# Side-chain swaps in a minibinder against a bacterial Mrr domain protein

The target is a bacterial restriction endonuclease type IV Mrr domain-containing protein.

Target sequence: MANSDNPKRGKVFQQKVLALACKEFKKNFIEEKAVMIGKPEKEHRFDCVSSDSSIIIECKCYSWTKGNNVPSAKMSTLNEAVLYLRNSETSALKIIALKKDFSTKKNETLAQYYLRTYGHLLADIQIWEVDEDDHFYKLV

Starting binder sequence: GLTRAERERIEREEDAIRRRFDRRYDAVLAEYFALGPLSAEQIERFRRAKDALVAEFEREMEEALQ

The predicted pose of the binder on its target:
């Protein structure tokens, strides 16, 4: 059951971020839009990209594990997305949009954990959170 | 369900598996994130290395529950 629901939750979250980003940045966004990465360049599809390609967003609907432990495999996939973003158009605003998931055991959200642990990898990439009330905001 | 002692043993084993994965993955991260702009081939090598580590991690985590 859990594995069969993960792609649907990711797609629902992506569509939520699409709508929120359109409102926040006053731009049209396209799902699964190709952007060139690397040198020599190759197409890579990002989750939400503004139609002028000035804003690139990857969406991750990850949660702490059931034991409130770090979801290590998901963090590795998040770092992969960061690598792709770092190797894309350098003038674009680059965002990782994460579902807010607070752990009382760790006393932080998953996004706060990522920033504390892997923030040094981000270069110019921003982390934004989406909370339960659909507030969409940049973390400090 | 599981007894408290059984849960604690499984958690310790899972923690050890996570720490091993994190150390090995951190080495892969350090290698590729230290480079300048990557070629598509280098990006694919990173993906394959990550996928291999994740597959091993998931196998070990599944075995810890048996």
């Amino acid at each position: 059951m859990a594995n069969s629901d993960n792609p649907k939750r990711g797609k629902v979250f992506q569509q939520k971020v699409l709508a929120l980003a359109c409102k926040e940045f006053k731009k049209n966004f396209i799902e699964e839009k190709a952007v060139m990465i690397g040198k020599p360049e190759k197409e890579h599809r990002f989750d939400c990209v503004s139609s002028d390609s000035s804003i690139i967003i990857e969406c991750k609907c990850y949660s702490w594990t059931k034991g409130n432990n770090v979801p290590s495999a998901k963090m590795s996939t998040l770092n992969e997305a960061v690598l792709y973003l770092r190797n894309s158009e350098t003038s674009a605003l680059k965002i990782i949009a994460l579902k807010k998931d607070f752990s009382t055991k760790k006393n932080e959200t998953l996004a706060q954990y990522y920033l504390r642990t892997y923030g040094h990898l981000l270069a110019d990439i921003q982390i934004w959170e989406v909370d339960e009330d659909d507030h969409f905001y940049k973390l400090v | 369900g599981l007894t408290r002692a059984e849960r604690e043993r499984i958690e310790r084993e899972e923690d050890a598996i996570r720490r091993r994965f994190d150390r090995r993955y951190d080495a892969v991260l350090a290698e590729y994130f230290a480079l300048g702009p990557l070629s598509a081939e280098q990006i694919e090598r990173f993906r394959r290395a990550k996928d291999a580590l994740v597959a091993e991690f998931e196998r070990e985590m599944e075995e810890a529950l048996q």

All structures and binding changes here are computed predictions for each variant, not measurements.

Candidate 1. As far as predicted binding goes, asparagine in place of Phe33, in the binder's first helix, is severely detrimental. The phenylalanine lies against the target's Val82, Leu83, Arg86 and Leu121, whereas the variant cannot be placed on the target with confidence. A small polar amide is probably a poor substitute for a ring on this largely hydrophobic patch. The starting design is retained.

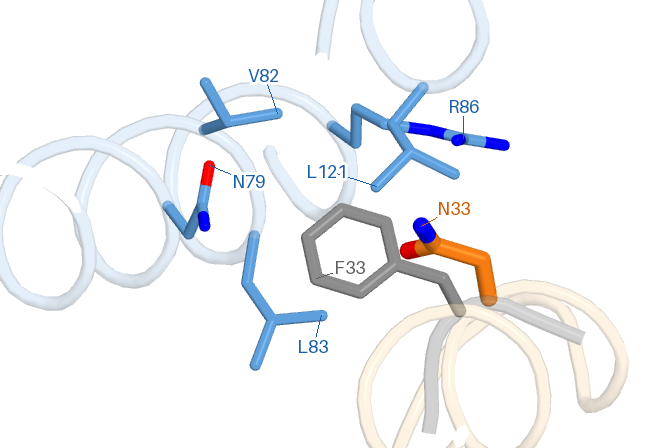
Asparagine (orange) in place of Phe33 (gray), with target residues in blue, including Val82, Leu83, Arg86 and Leu121. Here and below, any dashes link polar atoms that lie close in one sampled model; the text goes by what most predictions agree on, which may be fewer bonds.

Candidate 2. With tyrosine in place of Phe46, in the second helix, the binder is predicted to hold the target more tightly than before. The ring keeps its contacts with target Glu80 and Leu83, reaches Asn79, and gains a hydrogen bond to the backbone of Ser76, while binder Tyr25 shifts its own hydrogen bond from that backbone to target Asn79. The added hydroxyl seems to provide a polar link without sacrificing packing. The swap is carried forward.

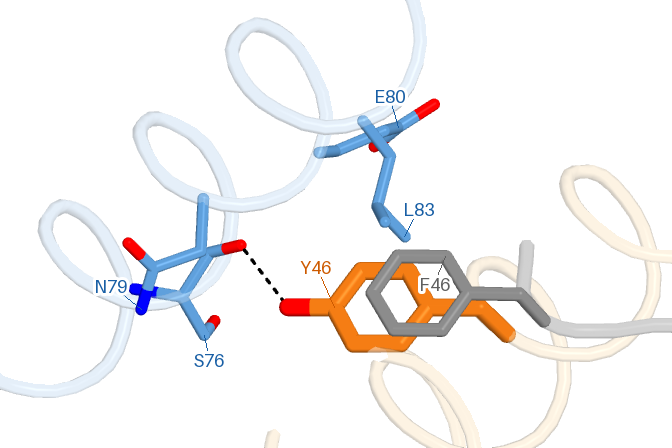
Tyrosine in place of Phe46, with target Ser76, Asn79, Glu80 and Leu83.

Candidate 3. The model says that phenylalanine in place of Ile43 and lysine in place of Arg47, both in the second helix, strengthen the interface. Phe43 retains the isoleucine's contacts with target Leu83, Tyr84 and Asn87 and extends to Ile37, while Lys47 only grazes target Glu80, against which the arginine rested. Binder Leu38 also gains a backbone hydrogen bond to target Lys39. The ring's wider reach is a plausible cause, although neither swap is tested alone. Both are kept.

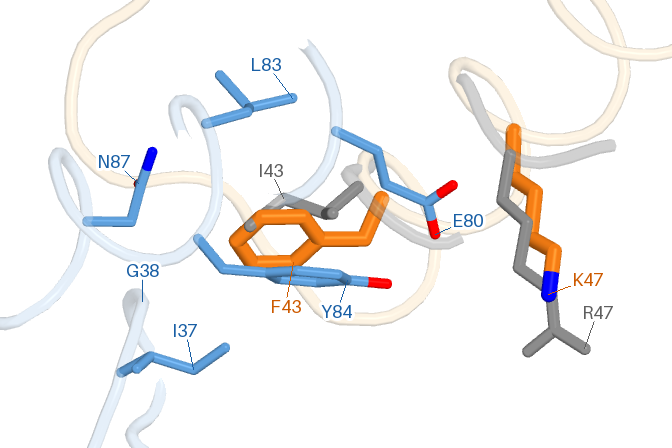
Phenylalanine in place of Ile43 and lysine in place of Arg47, with target Ile37, Glu80, Leu83, Tyr84 and Asn87.

Candidate 4. For glutamine in place of Phe33, the predicted outcome is a large loss of affinity. The backbone hydrogen bond to target Arg86 survives, but of the ring's packing partners only Leu121 remains. Glutamine is longer than asparagine yet also fares badly, which suggests that this patch needs a broad nonpolar surface. Phe33 stays.

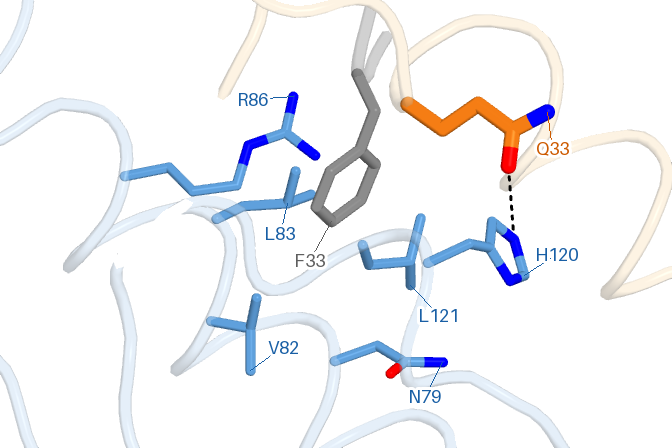
Glutamine in place of Phe33, with target Val82, Leu83, Arg86 and Leu121.

Candidate 5. With methionine in place of Leu29, in the first helix, predicted binding is about unchanged. Methionine preserves the contacts with target Tyr118 and Leu121 and gives up the one with Asn79. A flexible hydrophobic side chain of similar size apparently serves about as well, and the best design so far keeps its leucine.

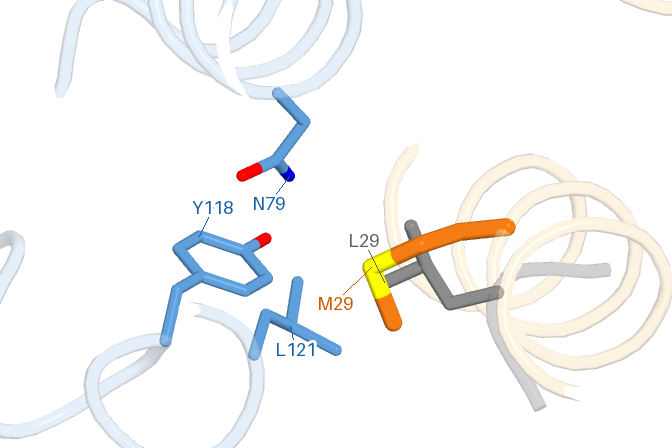
Methionine in place of Leu29, with target Asn79, Tyr118 and Leu121.

Candidate 6. Glutamate in place of Pro37, in the binder's loop, together with isoleucine in place of Phe43, is neutral for predicted binding. The proline sits against target Gly38 and Lys39, while the glutamate merely brushes Lys39 and Asn87. Ile43 loses touch with target Ile37, and binder Leu38 loses its backbone bond to target Lys39. The contacts do not explain why these losses cost so little, and the result cautions against crediting Phe43 alone for candidate 3. Neither swap is kept.

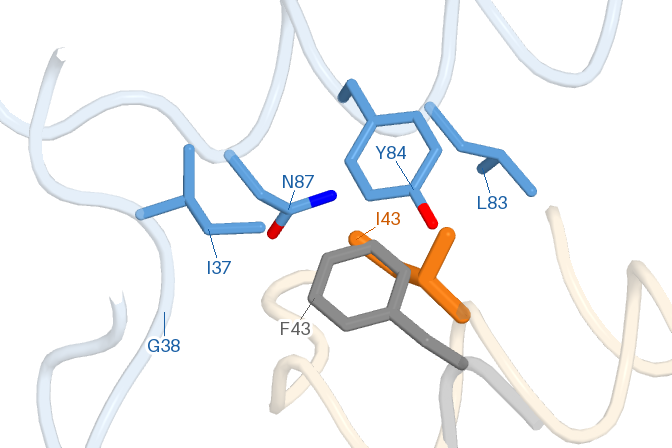
Isoleucine in place of Phe43, with target Ile37, Leu83, Tyr84 and Asn87.

Candidate 7. The variant with phenylalanine in place of Leu29 and aspartate in place of Pro37 is predicted to bind far less tightly than the best design so far. Phe29 trades target Tyr118 for Leu83, while binder Phe33 loses its hold on target Val82 and Leu83. Asp37 brings a negative charge close to target Glu89. Crowding between the rings and charge repulsion could each contribute, and both swaps are dropped.

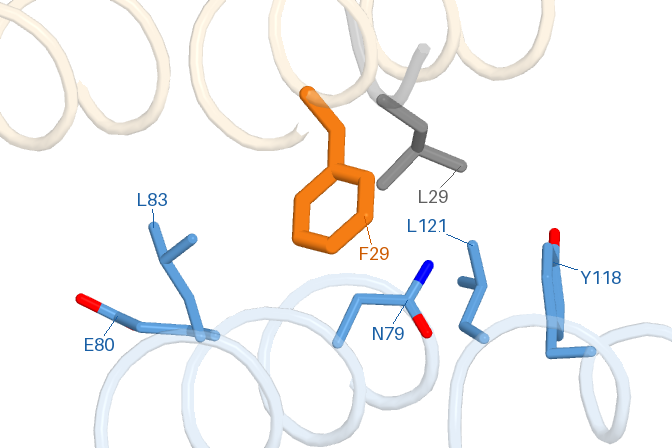
Phenylalanine in place of Leu29, with target Asn79, Leu83, Tyr118 and Leu121.

Candidate 8. In the model, serine in place of Tyr25 and isoleucine in place of Leu29, both in the first helix, strengthen the interface. The tyrosine lies against target Ser76 and Tyr118 and hydrogen bonds to Asn79, but the serine makes no lasting contact. Ile29 keeps target Asn79 and Leu121 and lets go of Tyr118. The gains appear elsewhere: binder Arg18 meets target Asn69, and binder Phe43 adds target Gly38 and Lys42. Removing bulk may let the binder settle more favorably as a whole. The swaps are carried forward together.

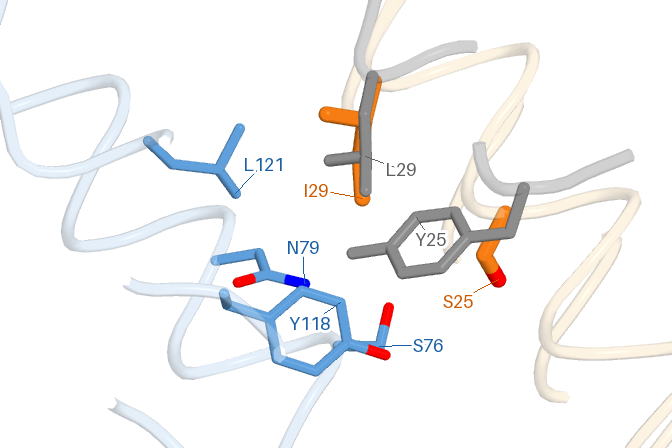
Serine in place of Tyr25 and isoleucine in place of Leu29, with target Ser76, Asn79, Tyr118 and Leu121.

Candidate 9. For valine in place of Tyr32, in the first helix, and leucine in place of Val54, in the second, the prediction is a loss of affinity. Val32 engages target Leu83, which the tyrosine hardly reaches, and Leu54 meets target Ala73 as the valine does. However, binder Phe33 loses its backbone bond to target Arg86, and binder Phe43 and Lys50 part from target Gly38 and Ser76, respectively. A local gain may thus disturb the wider fit. The pair is discarded.

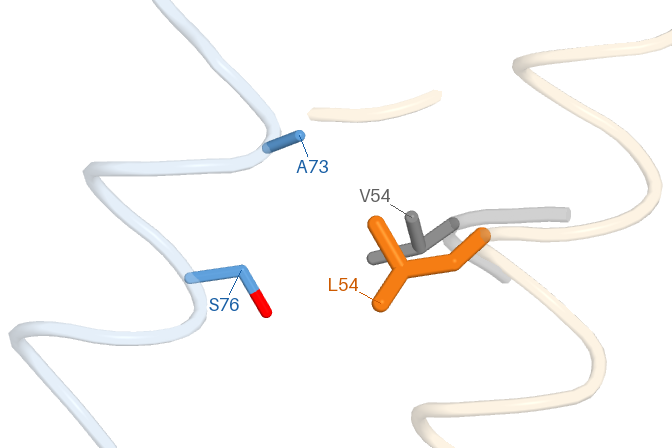
Leucine in place of Val54, with target Ala73 and Ser76.

Candidate 10. With aspartate in place of Glu11 and threonine in place of Ser39, computed binding is essentially unchanged. Position 11, in the first helix, has no stable contact with either acid present, and position 39, in the loop, only skims target Lys39 and Pro40 before and after. These conservative, peripheral swaps are not adopted.

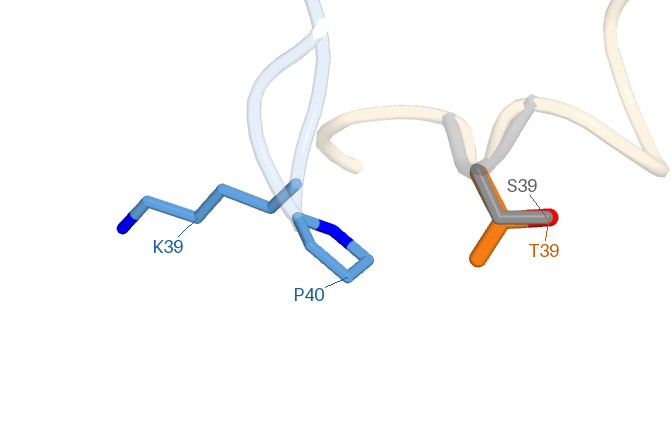
Threonine in place of Ser39, with target Lys39 and Pro40.

Candidate 11. As far as predicted binding goes, leucine in place of Ile29 with isoleucine in place of Phe43 is detrimental. Leu29 regains target Tyr118, but Ile43 falls short of target Ile37, Gly38 and Lys42. The ring covers more of the target now than when candidate 6 removed it, which may explain the different outcome, though the leucine could share the blame. Ile29 and Phe43 remain.

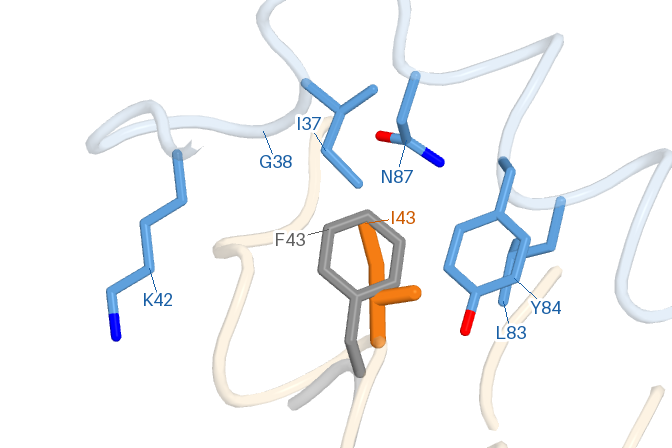
Isoleucine in place of Phe43, with target Ile37, Gly38, Lys42, Leu83, Tyr84 and Asn87.

Candidate 12. With arginine in place of Phe33 and tyrosine in place of the loop's Leu38, the complex is predicted to be much weaker than that of the best design so far. No reliable binding arrangement emerges. The swaps put a charge where the ring covered target Val82, Leu83 and Leu121, and a bulkier side chain where the leucine met target Leu83 and Asn87. Earlier results make the loss of Phe33 a likely cause, but the tyrosine's share is unknown. Neither is kept.

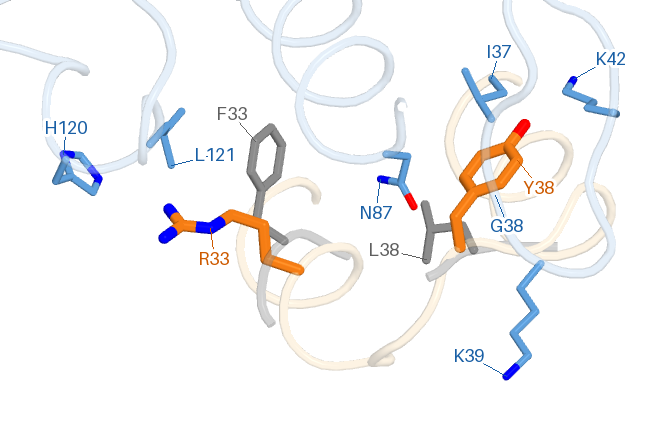
Arginine in place of Phe33 and tyrosine in place of Leu38, overlaid on the earlier design's pose, with target Ile37, Lys39, Asn87 and Leu121.

Candidate 13. The model says that tryptophan in place of Phe43 greatly weakens the interface. The larger ring keeps all the phenylalanine's target partners except Gly38, so its own contacts hardly explain so steep a fall. Nearby, binder Leu38 stops packing against target Asn87, and binder Phe33 loses its backbone bond to target Arg86. The indole may be too large to fit without shifting its neighbors. Phe43 is retained.

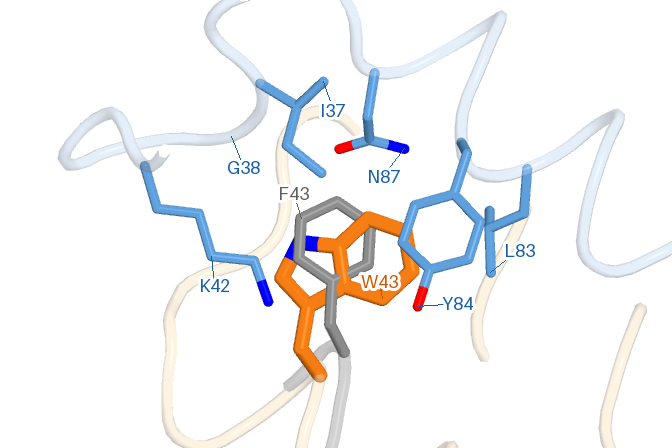
Tryptophan in place of Phe43, with target Ile37, Gly38, Lys42, Leu83, Tyr84 and Asn87.

Candidate 14. For threonine in place of Ser39 and glutamate in place of Arg45, the predicted outcome is no appreciable change in affinity. Thr39 touches target Lys39 and Pro40 as lightly as serine does. Position 45, in the second helix, makes no persistent contact with either charge, which is probably why the reversal is tolerated. The best design so far stands.

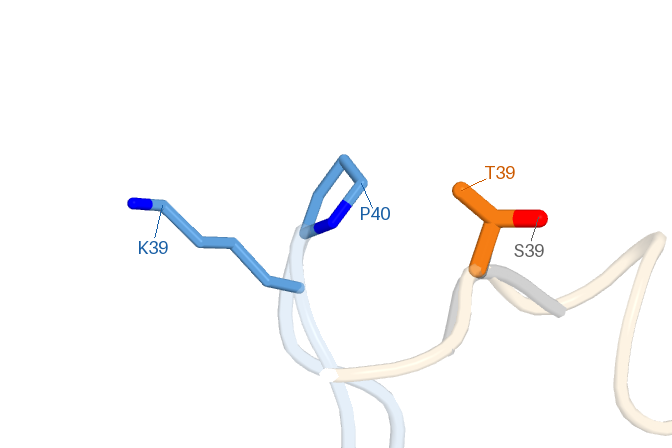
Threonine in place of Ser39, beside target Lys39 and Pro40.

Candidate 15. With serine in place of Phe21, in the first helix, predicted binding is reduced. The ring rests on target Ser72 and Ser76, whereas the short serine finds no steady partner, and binder Ile29 also slips off target Asn79. Even small polar target residues, it seems, offer a useful surface for an aromatic ring. The swap is dropped.

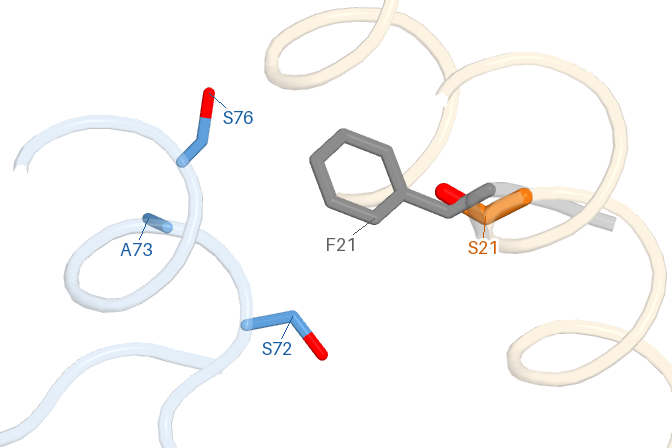
Serine in place of Phe21, with target Ser72, Ala73 and Ser76.

Candidate 16. Lysine in place of Phe57, in the second helix, is detrimental to modelled binding. The phenylalanine leans on target Ser72, which the lysine scarcely reaches. Binder Phe21 also loses that serine, and binder Arg18 loses target Asn69, suggesting that Phe57 helps seat this whole end of the binder. The phenylalanine stays.

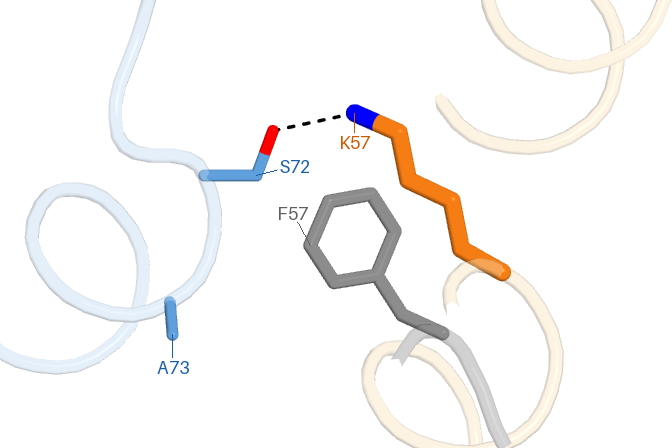
Lysine in place of Phe57, with target Ser72 and Ala73.

Candidate 17. The variant with glycine in place of Ala34, in the first helix, is expected to bind about as tightly as the best design so far. Neither residue has a regular contact with the target. Glycine can loosen a helix, and binder Ile29 does lose target Asn79, but without evident cost. The swap is not taken up.

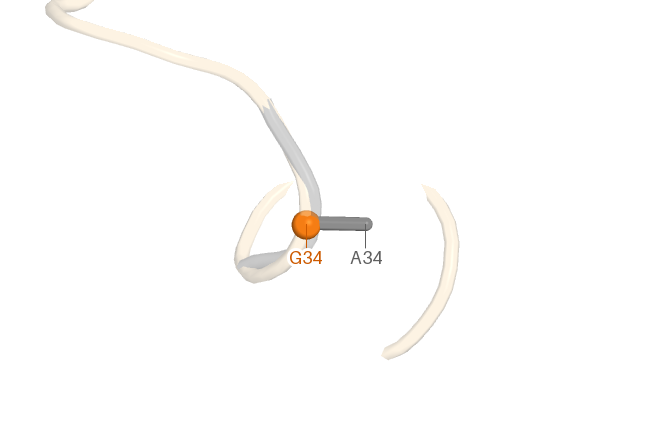
Glycine in place of Ala34, with no target residue near enough to be drawn.

Candidate 18. According to the model, arginine in place of Tyr46 and glutamine in place of Val54 weaken the interface. Arg46 forms a salt bridge with target Glu80 but abandons the tyrosine's contact with Leu83, while Gln54 still meets target Ala73. Binder Ile29 also loses target Leu121. The new charge pair may not repay the lost hydrophobic packing, although the effects of the two swaps cannot be separated. Both are discarded.

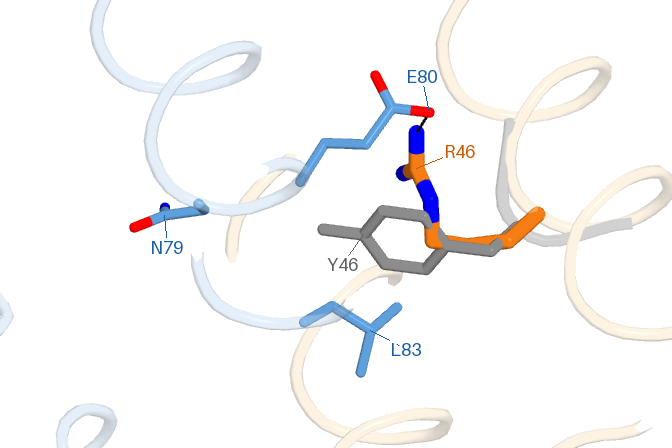
Arginine in place of Tyr46, with target Asn79, Glu80 and Leu83.

Candidate 19. With asparagine in place of Asp26, in the first helix, and threonine in place of Ser39, predicted binding is much the same. Before and after, position 26 makes only glancing contact with target Tyr118, as position 39 does with target Lys39 and Pro40. Such mild changes at the rim appear to matter little, and neither is kept.

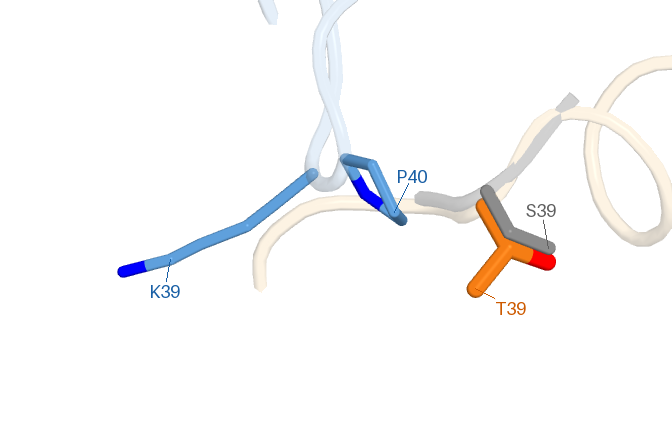
Threonine in place of Ser39, near target Lys39 and Pro40.

The best design overall is candidate 8, which is predicted to bind far better than the starting design and has a confidently modelled interface. It carries serine in place of Tyr25, isoleucine in place of Leu29, phenylalanine in place of Ile43, tyrosine in place of Phe46 and lysine in place of Arg47.

Final binder sequence: GLTRAERERIEREEDAIRRRFDRRSDAVIAEYFALGPLSAEQFERYKRAKDALVAEFEREMEEALQ

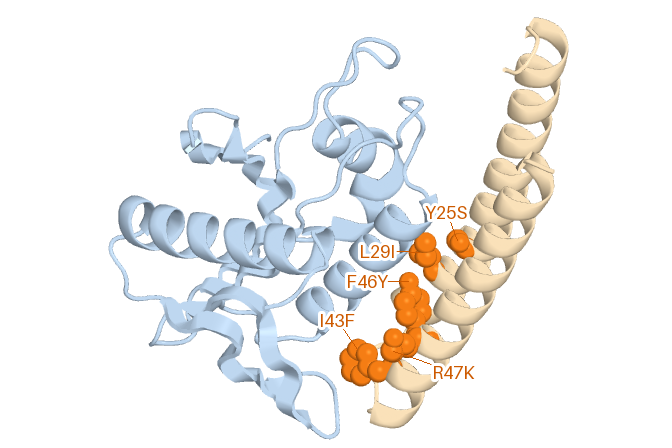
The whole final complex, with the target in pale blue, the binder in pale orange and the side chains that differ from the start as orange spheres.

The predictions favor a binder that surrounds target Leu83 with well-fitted aromatic and aliphatic side chains. Binder Phe33 covers the patch that includes target Val82 and Leu121, binder Phe43 spans from target Tyr84 to Ile37, and tyrosine outperforms phenylalanine at binder position 46, beside target Glu80. In the final complex, binder Leu38 adds backbone hydrogen bonds to target Lys39 and Asn87, and binder Lys50 forms a salt bridge with target Glu80, though neither is tested alone. Near target Ser72, the predictions favor keeping the rings of binder Phe21 and Phe57, and along the first helix they favor a small Ser25 paired with a branched Ile29.

The changes to avoid are polar side chains at binder positions 21, 33 and 57 and tryptophan at 43. Phenylalanine at 29, aspartate at 37 and arginine at 46 are also suspect, but only on the evidence of paired swaps. The swaps tried at peripheral positions 11, 26, 34, 39 and 45 make little difference to predicted binding.